User: The target is an ArsR family transcriptional regulator from Thermoprotei.

Target sequence: MTSNIKKDFIERVLSSPGRYRVLKYLLINGGGNINKISRELDLSYSLVKKYLEEMISVGIVEEIRLGRTRYFTPVWTDPRLRILKELIDSEREE

Starting nanobody: QVQLQESGGGLVQAGGSLRVSCAASGRTFSISMEAWFRQAPGKEREFLAAMNWFDGTHYGDSVRGRFTISRDYAKNSVDLQLDGLRPEDTAVYYCAAYVSRRGYRSTQAEAYWGQGTQVTVSS

The predicted pose of the binder on its target:
Amino acid sequence: MTSNIKKDFIERVLSSPGRYRVLKYLLINGGGNINKISRELDLSYSLVKKYLEEMISVGIVEEIRLGRTRYFTPVWTDPRLRILKELIDSEREE
Amino acid sequence: QVQLQESGGGLVQAGGSLRVSCAASGRTFSISMEAWFRQAPGKEREFLAAMNWFDGTHYGDSVRGRFTISRDYAKNSVDLQLDGLRPEDTAVYYCAAYVSRRGYRSTQAEAYWGQGTQVTVSS
């Protein structure tokens, strides 16, 4: 049953430095577009796009169309993301 | 169920300024992003600026740094400051709110739109 892979994706993201960096960026900034994320994280456009699409397929990120720009935002109703955001914020406040 | 009310539009001379405001009511805790757009007659709706749940901002390329989005915490509104206005800025300005939806078959937030507020810039 392949659904276990989808259910475990949040754990895989936390153990993947590149995927974690993208998710952390979204949680700190509340979202972003691929070009800005790529520039600020020094990751290729295609890699950022791949990671965002994976996170959409797991249901932790959603896309908002802002004119011609694809904007990606965390699914804030997901309690796992709220917990992760609080952890990230607690580390940045020291 | 989110309702949006824009205000602050009007007639202004070129070079002038206006502040348009978007007040949200209803189930506002579910809003993931609020945005401003404009649409002039015969043109496509144009993205101007957005503010996310944590007050992070994103601007469209067309604003040239003349427009500033901000949150007024006392009024619970998202405002767009329009500076250096020119006749080509004449349009209906719309507020949008994006509400997150959960489901493995849905990848897009649901959008709610205000009625718009007219901004007219005369020479």
């Amino acid at each position: 049953m392949t659904s276990n892979i989808k259910k475990d994706f949040i754990e895989r993201v936390l153990s993947s430095p590149g995927r974690y960096r993208v998710l952390k960026y979204l949680l700190i900034n509340g979202g972003g577009n691929i070009n800005k994320i790529s520039r600020e994280l020094d990751l290729s456009y295609s890699l950022v796009k791949k990671y965002l699409e994976e996170m959409i397929s797991v249901g932790i990120v959603e896309e908002i169309r802002l004119g011609r720009t694809r904007y990606f935002t965390p699914v804030w109703t997901d309690p796992r993301l709220r917990i992760l955001k609080e952890l990230i914020d607690s580390e940045r406040e020291e | 169920q989110v309702q949006l009310q824009e205000s602050g539009g009007g007639l202004v001379q070129a070079g002038g300024s206006l502040r348009v405001s978007c007040a949200a009511s209803g189930r506002t805790f579910s809003i993931s992003m609020e945005a401003w757009f404009r649409q002039a007659p015969g043109k496509e709706r144009e993205f101007l600026a957005a503010m996310n749940w944590f007050d992070g901002t994103h601007y469209g390329d067309s604003v040239r740094g003349r427009f500033t989005i901000s949150r007024d915490y006392a009024k619970n509104s998202v405002d767009l400051q329009l500076d250096g206005l020119r006749p080509e800025d004449t349009a209906v300005y719309y507020c949008a709110a994006y509400v997150s939806r959960r489901g493995y078959r849905s990848t897009q937030a649901e959008a709610y739109w205000g009625q718009g507020t007219q901004v007219t810039v005369s020479s």

Reply: All structures and binding outcomes here are computed predictions, not measurements.

User: Numbering each chain sequentially, which direction does binding move with nanobody substitutions F54L, S100K and R102Y?

Reply: Predicted binding stays flat, so the start is kept. In CDR2, L54 preserves phenylalanine's packing against target W76 and K85 and adds G30, suggesting a ring is unnecessary. In CDR3, K100 loses a hydrogen bond to target E62 and Y102 leaves target T77, though a new bond from binder S32 to E62 may compensate.

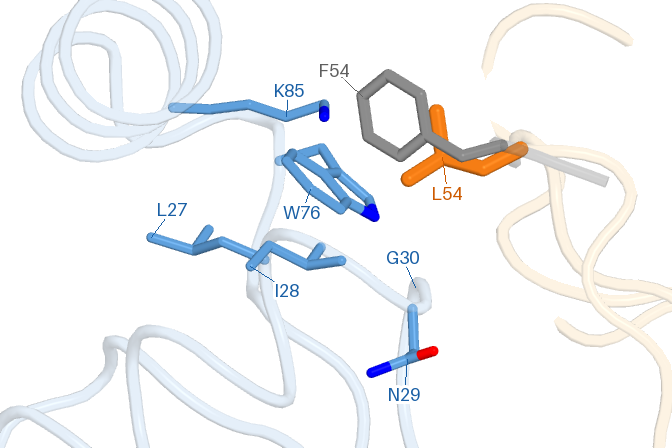
F54L is shown with the old side chain gray, the new one orange and target residues, including G30, W76 and K85, blue. These views use one predicted model apiece and draw its polar contacts as dashes; some don't hold up in repeat predictions, and the text doesn't count them.

User: Rate N52T with Y98A: helps, hurts, or neutral?

Reply: It hurts predicted binding. Binder N52 hydrogen-bonds to the target's N29 backbone and Y71, while binder Y98 rests on target I64 and L66. The variant cannot be placed reliably, and either substitution could be responsible.

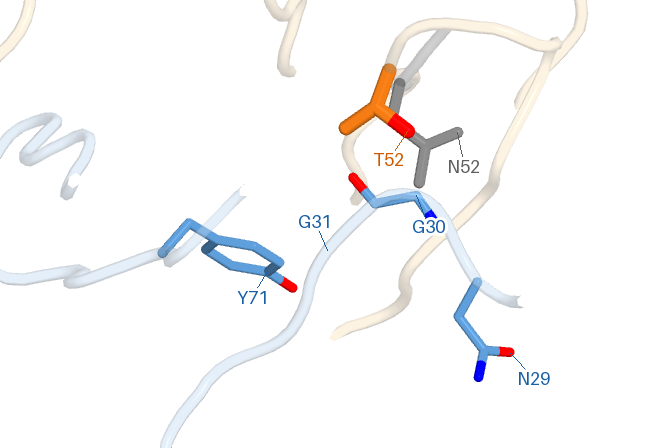
N52T is shown near target N29, G30 and Y71.

User: Is the N52S, F54W, R101I design better, worse, or the same as the best design so far?

Reply: About the same in the model. S52 trades asparagine's hydrogen bonds for packing against target G30, W54 adds target R82 to W76 and K85, and I101 loses a marginal contact with target E62. The binder shifts and its S32 bonds to E62, so gains may offset losses.

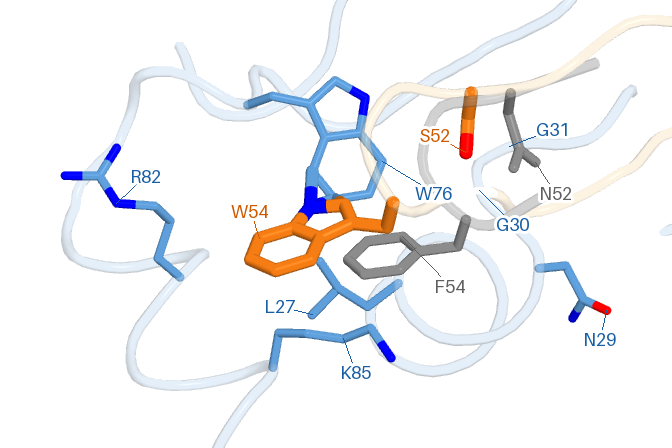
F54W and N52S appear with target G30, W76, R82 and K85.

User: Do A35D and F54Y leave binding intact?

Reply: No, they are predicted to impair it severely, leaving no dependable pose. A35 in CDR1 grazes target L66, so aspartate may bury a charge beside a hydrophobic group. The hydroxyl added at binder position 54, near target W76 and K85, could also contribute.

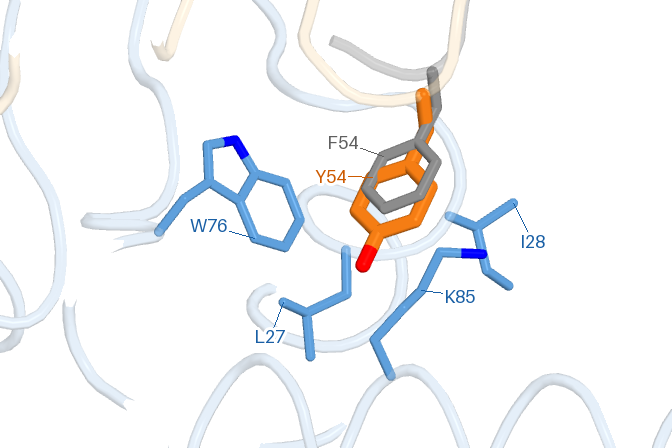
F54Y appears with target L27, W76 and K85.

User: Which direction does binding move with R102S and Q108Y?

Reply: Nowhere much, by prediction. Binder Y108 packs against target E63, which glutamine only brushed. However, S102 gives up target T77, and binder N52 loses its bond to target Y71.

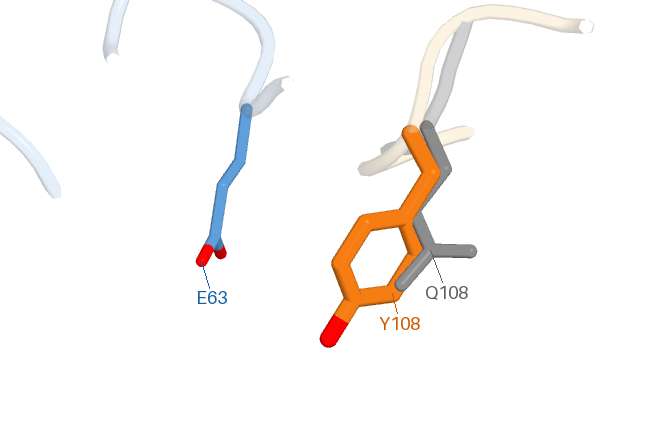
Q108Y is shown beside target E63.

User: How do M33A, D55G and R101S rate together?

Reply: They hurt modelled binding, and the pose is uncertain. M33 in CDR1 covers target I64, L66 and Y71, whereas binder D55 and R101 make little or no contact. Lost hydrophobic packing is a plausible cause, though M33A is not isolated.

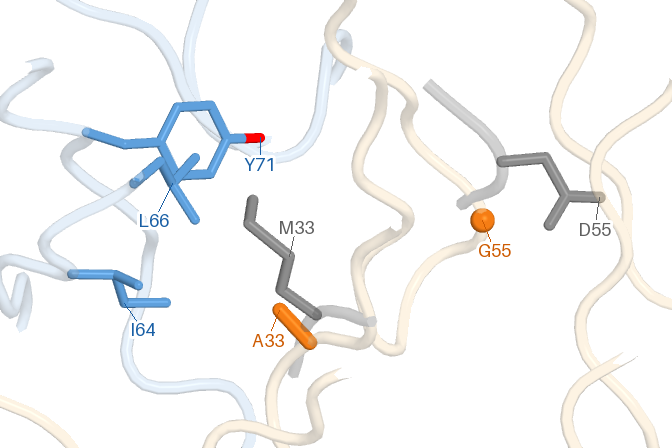
M33A and D55G appear with target I64, L66 and Y71.

User: Is F54D with S100N better, worse, or the same?

Reply: Worse, the model says, with no reliable placement. Aspartate probably cannot replace phenylalanine's broad nonpolar contact with target W76, and asparagine may disturb the bond from binder S100 to target E62.

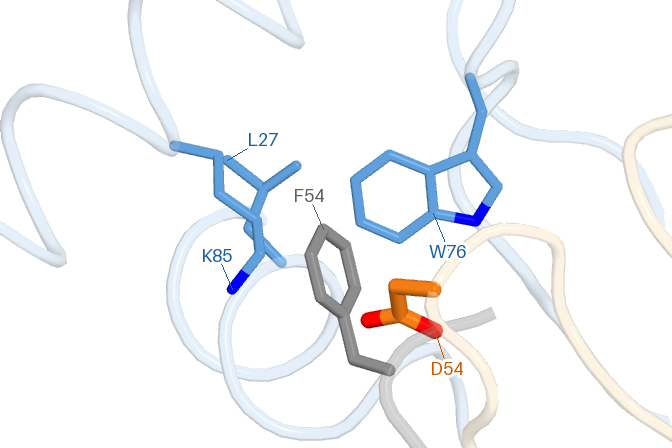
F54D is shown near target L27, W76 and K85.

User: Do Y98D and S100N leave binding intact?

Reply: No, predicted binding falls sharply. Binder Y98's ring lies against target I64 and L66, a greasy surface likely to disfavor a carboxylate. The bond to target E62 is again at risk, but no trustworthy pose shows what replaces these contacts.

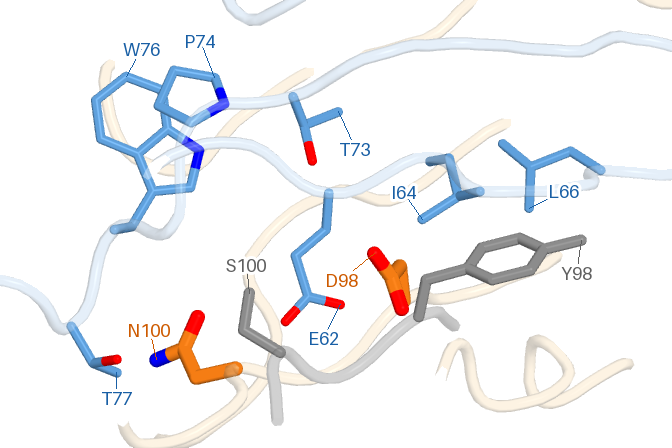
Y98D and S100N appear with target E62, I64 and L66.

User: Which way does binding move with G56N and T107G?

Reply: Upward in the prediction, making this the best design so far. Binder N56 lightly meets target I28, N29 and G30, where glycine had no stable contact. G107 loses threonine's packing on target I56 but keeps the backbone-to-backbone bond with target E63, which needs no side chain. Binder N52 also loses its bond to target Y71, so the contacts do not readily explain the gain.

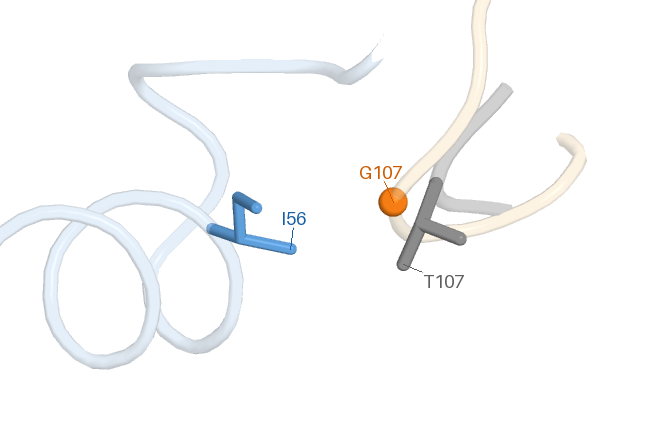
T107G is shown beside target I56.

User: On that new design, rate F54V, Y104R and Q108I.

Reply: They help predicted binding greatly and are carried forward. The smaller V54 sits against target N29 instead of W76 and K85. I108 packs along target E63 and R65, which glutamine only skimmed, while binder position 104 stays out of steady contact.

Binder N52 regains its bond to target Y71, N56 bonds to the target's N29 backbone, and F29 meets target T77. Binder F37 loses target L66, and S100 its bond to target E62. A closer CDR2 fit and firmer CDR3 packing may both contribute.

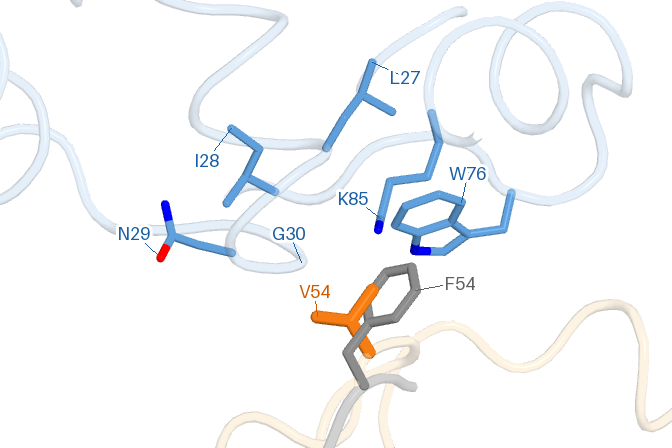
F54V appears with target N29, W76 and K85.

User: Is S100R with G107R better, worse, or the same?

Reply: Far worse, as computed. Binder R100 bonds to the target's G59 backbone and packs on V75, which serine only grazed. R107 keeps the bond to target E63 and adds I56. Binder S32 gains a bond to target E62, but R101 loses its own, and F29 leaves target T77. Two bulky, charged residues may unsettle the loops, though the contacts hardly explain so large a drop.

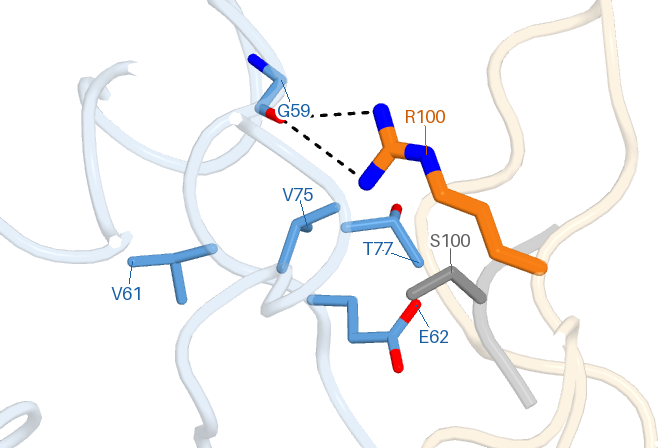
S100R is shown near target G59, E62 and V75.

User: Do V54N and R101S leave binding intact?

Reply: No, they weaken predicted binding. Binder N54 gives up valine's packing on target N29 and merely brushes K85, while S101 adds a second bond to target E62. Binder F37 and N56 gain packing, but F29 loses target T77 and N52 its bond to target Y71. This fits a preference for nonpolar residues at position 54.

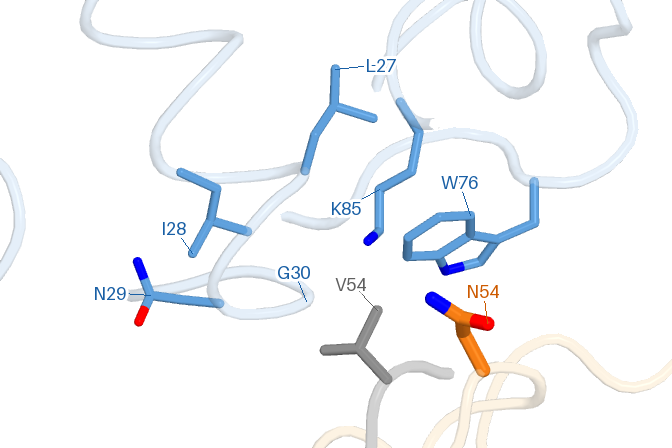
V54N appears with target N29, W76 and K85.

User: Which direction does binding move with S32L, E34M and Y98I?

Reply: Downward in the model. Binder I98 keeps target I64 but, unlike tyrosine, misses L66. L32 touches target T73 as serine did, and binder position 34 still makes no lasting contact. The shorter reach at 98 may outweigh new contacts from binder I31 and W53.

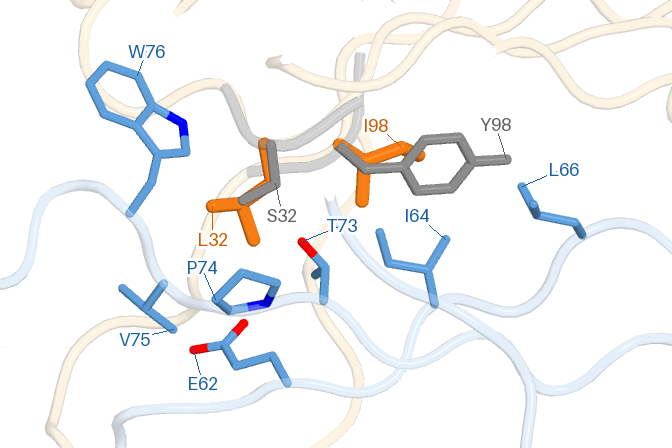
S32L and Y98I appear with target I64, L66 and T73.

User: Rate N52P, V54Y and S100G.

Reply: They hurt predicted binding badly, and no convincing pose emerges. Proline cannot make binder N52's hydrogen bonds to target N29 and Y71. Tyrosine may crowd valine's place against N29, and glycine may loosen CDR3 near target E62. Their effects cannot be separated.

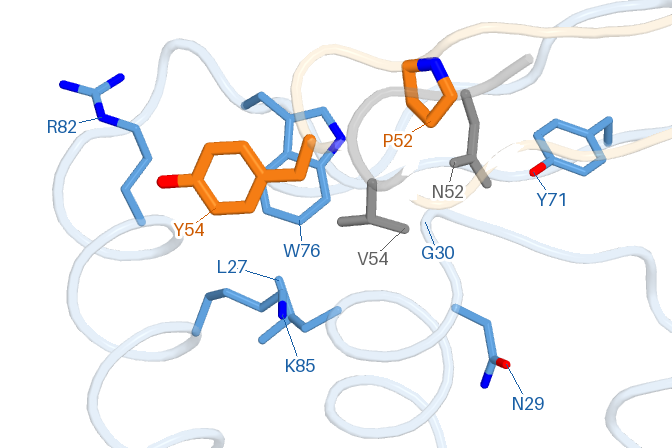
V54Y and N52P appear with target N29, Y71 and W76.

User: Is S32L with S106Y better, worse, or the same?

Reply: Better by prediction, so both are kept. Binder L32 extends serine's contact with target T73 to V75 and W76, and binder S100 regains its bond to target E62. Binder position 106 has no steady contact either way, so leucine's hydrophobic packing is the likelier contributor. In the earlier design with E34M and Y98I, it packs only on T73, suggesting that context matters.

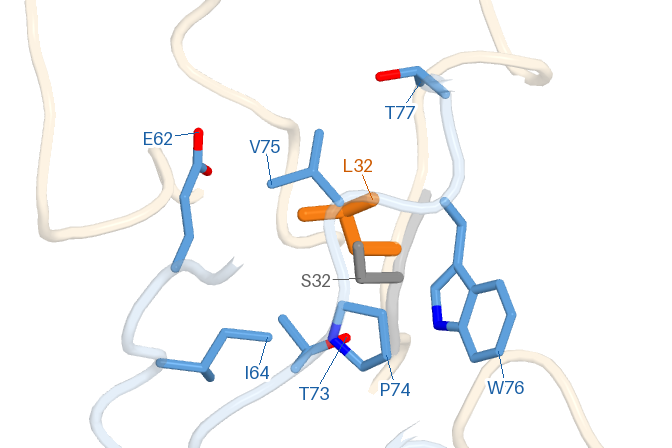
S32L is shown near target T73, V75 and W76.

User: Do L32W and W53Y leave binding intact?

Reply: No, modelled binding drops steeply. Binder W32 gains target I64 and Y71 but loses V75, while Y53 keeps target W76 and swaps R82 for G30. The binder shifts, taking its A50 and Y98 off target L66 and its V54 off target W76. Tryptophan may be too bulky at 32, though W53Y could share the blame.

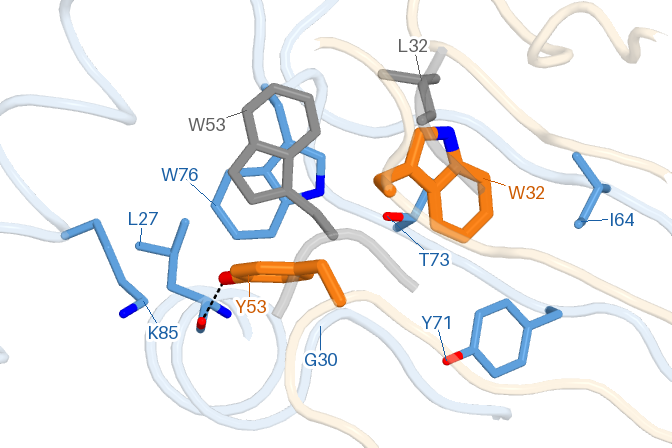
L32W and W53Y appear with target G30, I64, Y71 and W76.

User: Which design is best overall, and what does this target want?

Reply: The best carries S32L, F54V, G56N, Y104R, S106Y, T107G and Q108I. It is predicted to bind far better than the start, with a confidently modelled interface.

Final sequence: QVQLQESGGGLVQAGGSLRVSCAASGRTFSILMEAWFRQAPGKEREFLAAMNWVDNTHYGDSVRGRFTISRDYAKNSVDLQLDGLRPEDTAVYYCAAYVSRRGRRYGIAEAYWGQGTQVTVSS

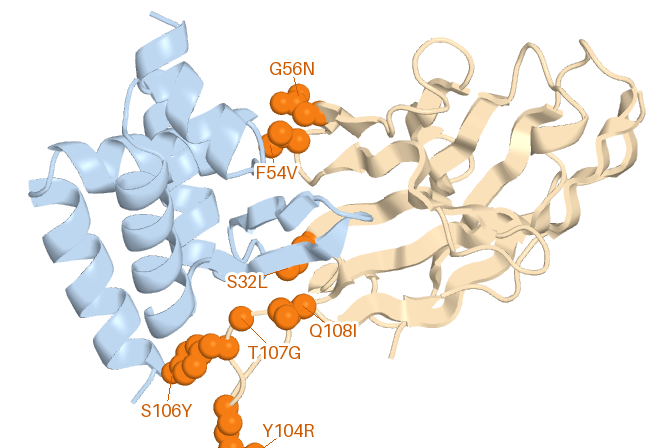
The whole complex shows the target in pale blue and the binder in pale orange, with side chains that differ from the start as orange spheres.

The predictions favor hydrophobic cover over target I64, L66 and Y71, supplied by binder M33, F47, A50 and the aromatic Y98. Around target W76 they favor binder W53 with moderately sized nonpolar residues, L32 and V54.

Hydrogen bonds complete the interface. Binder N52 and N56 engage the target's N29 backbone, and N52 also reaches target Y71. Binder S100 and the R101 backbone bond to target E62, while the small G107 and A109 pair with the backbone of target E63 and the nonpolar I108 packs alongside.

The predictions disfavor designs with aspartate at binder positions 35, 54 or 98, asparagine or tyrosine at 54, smaller residues at 33 or 98, threonine or proline at 52, paired arginines at 100 and 107, or L32W with W53Y. Because every design combines substitutions, these preferences remain inferences.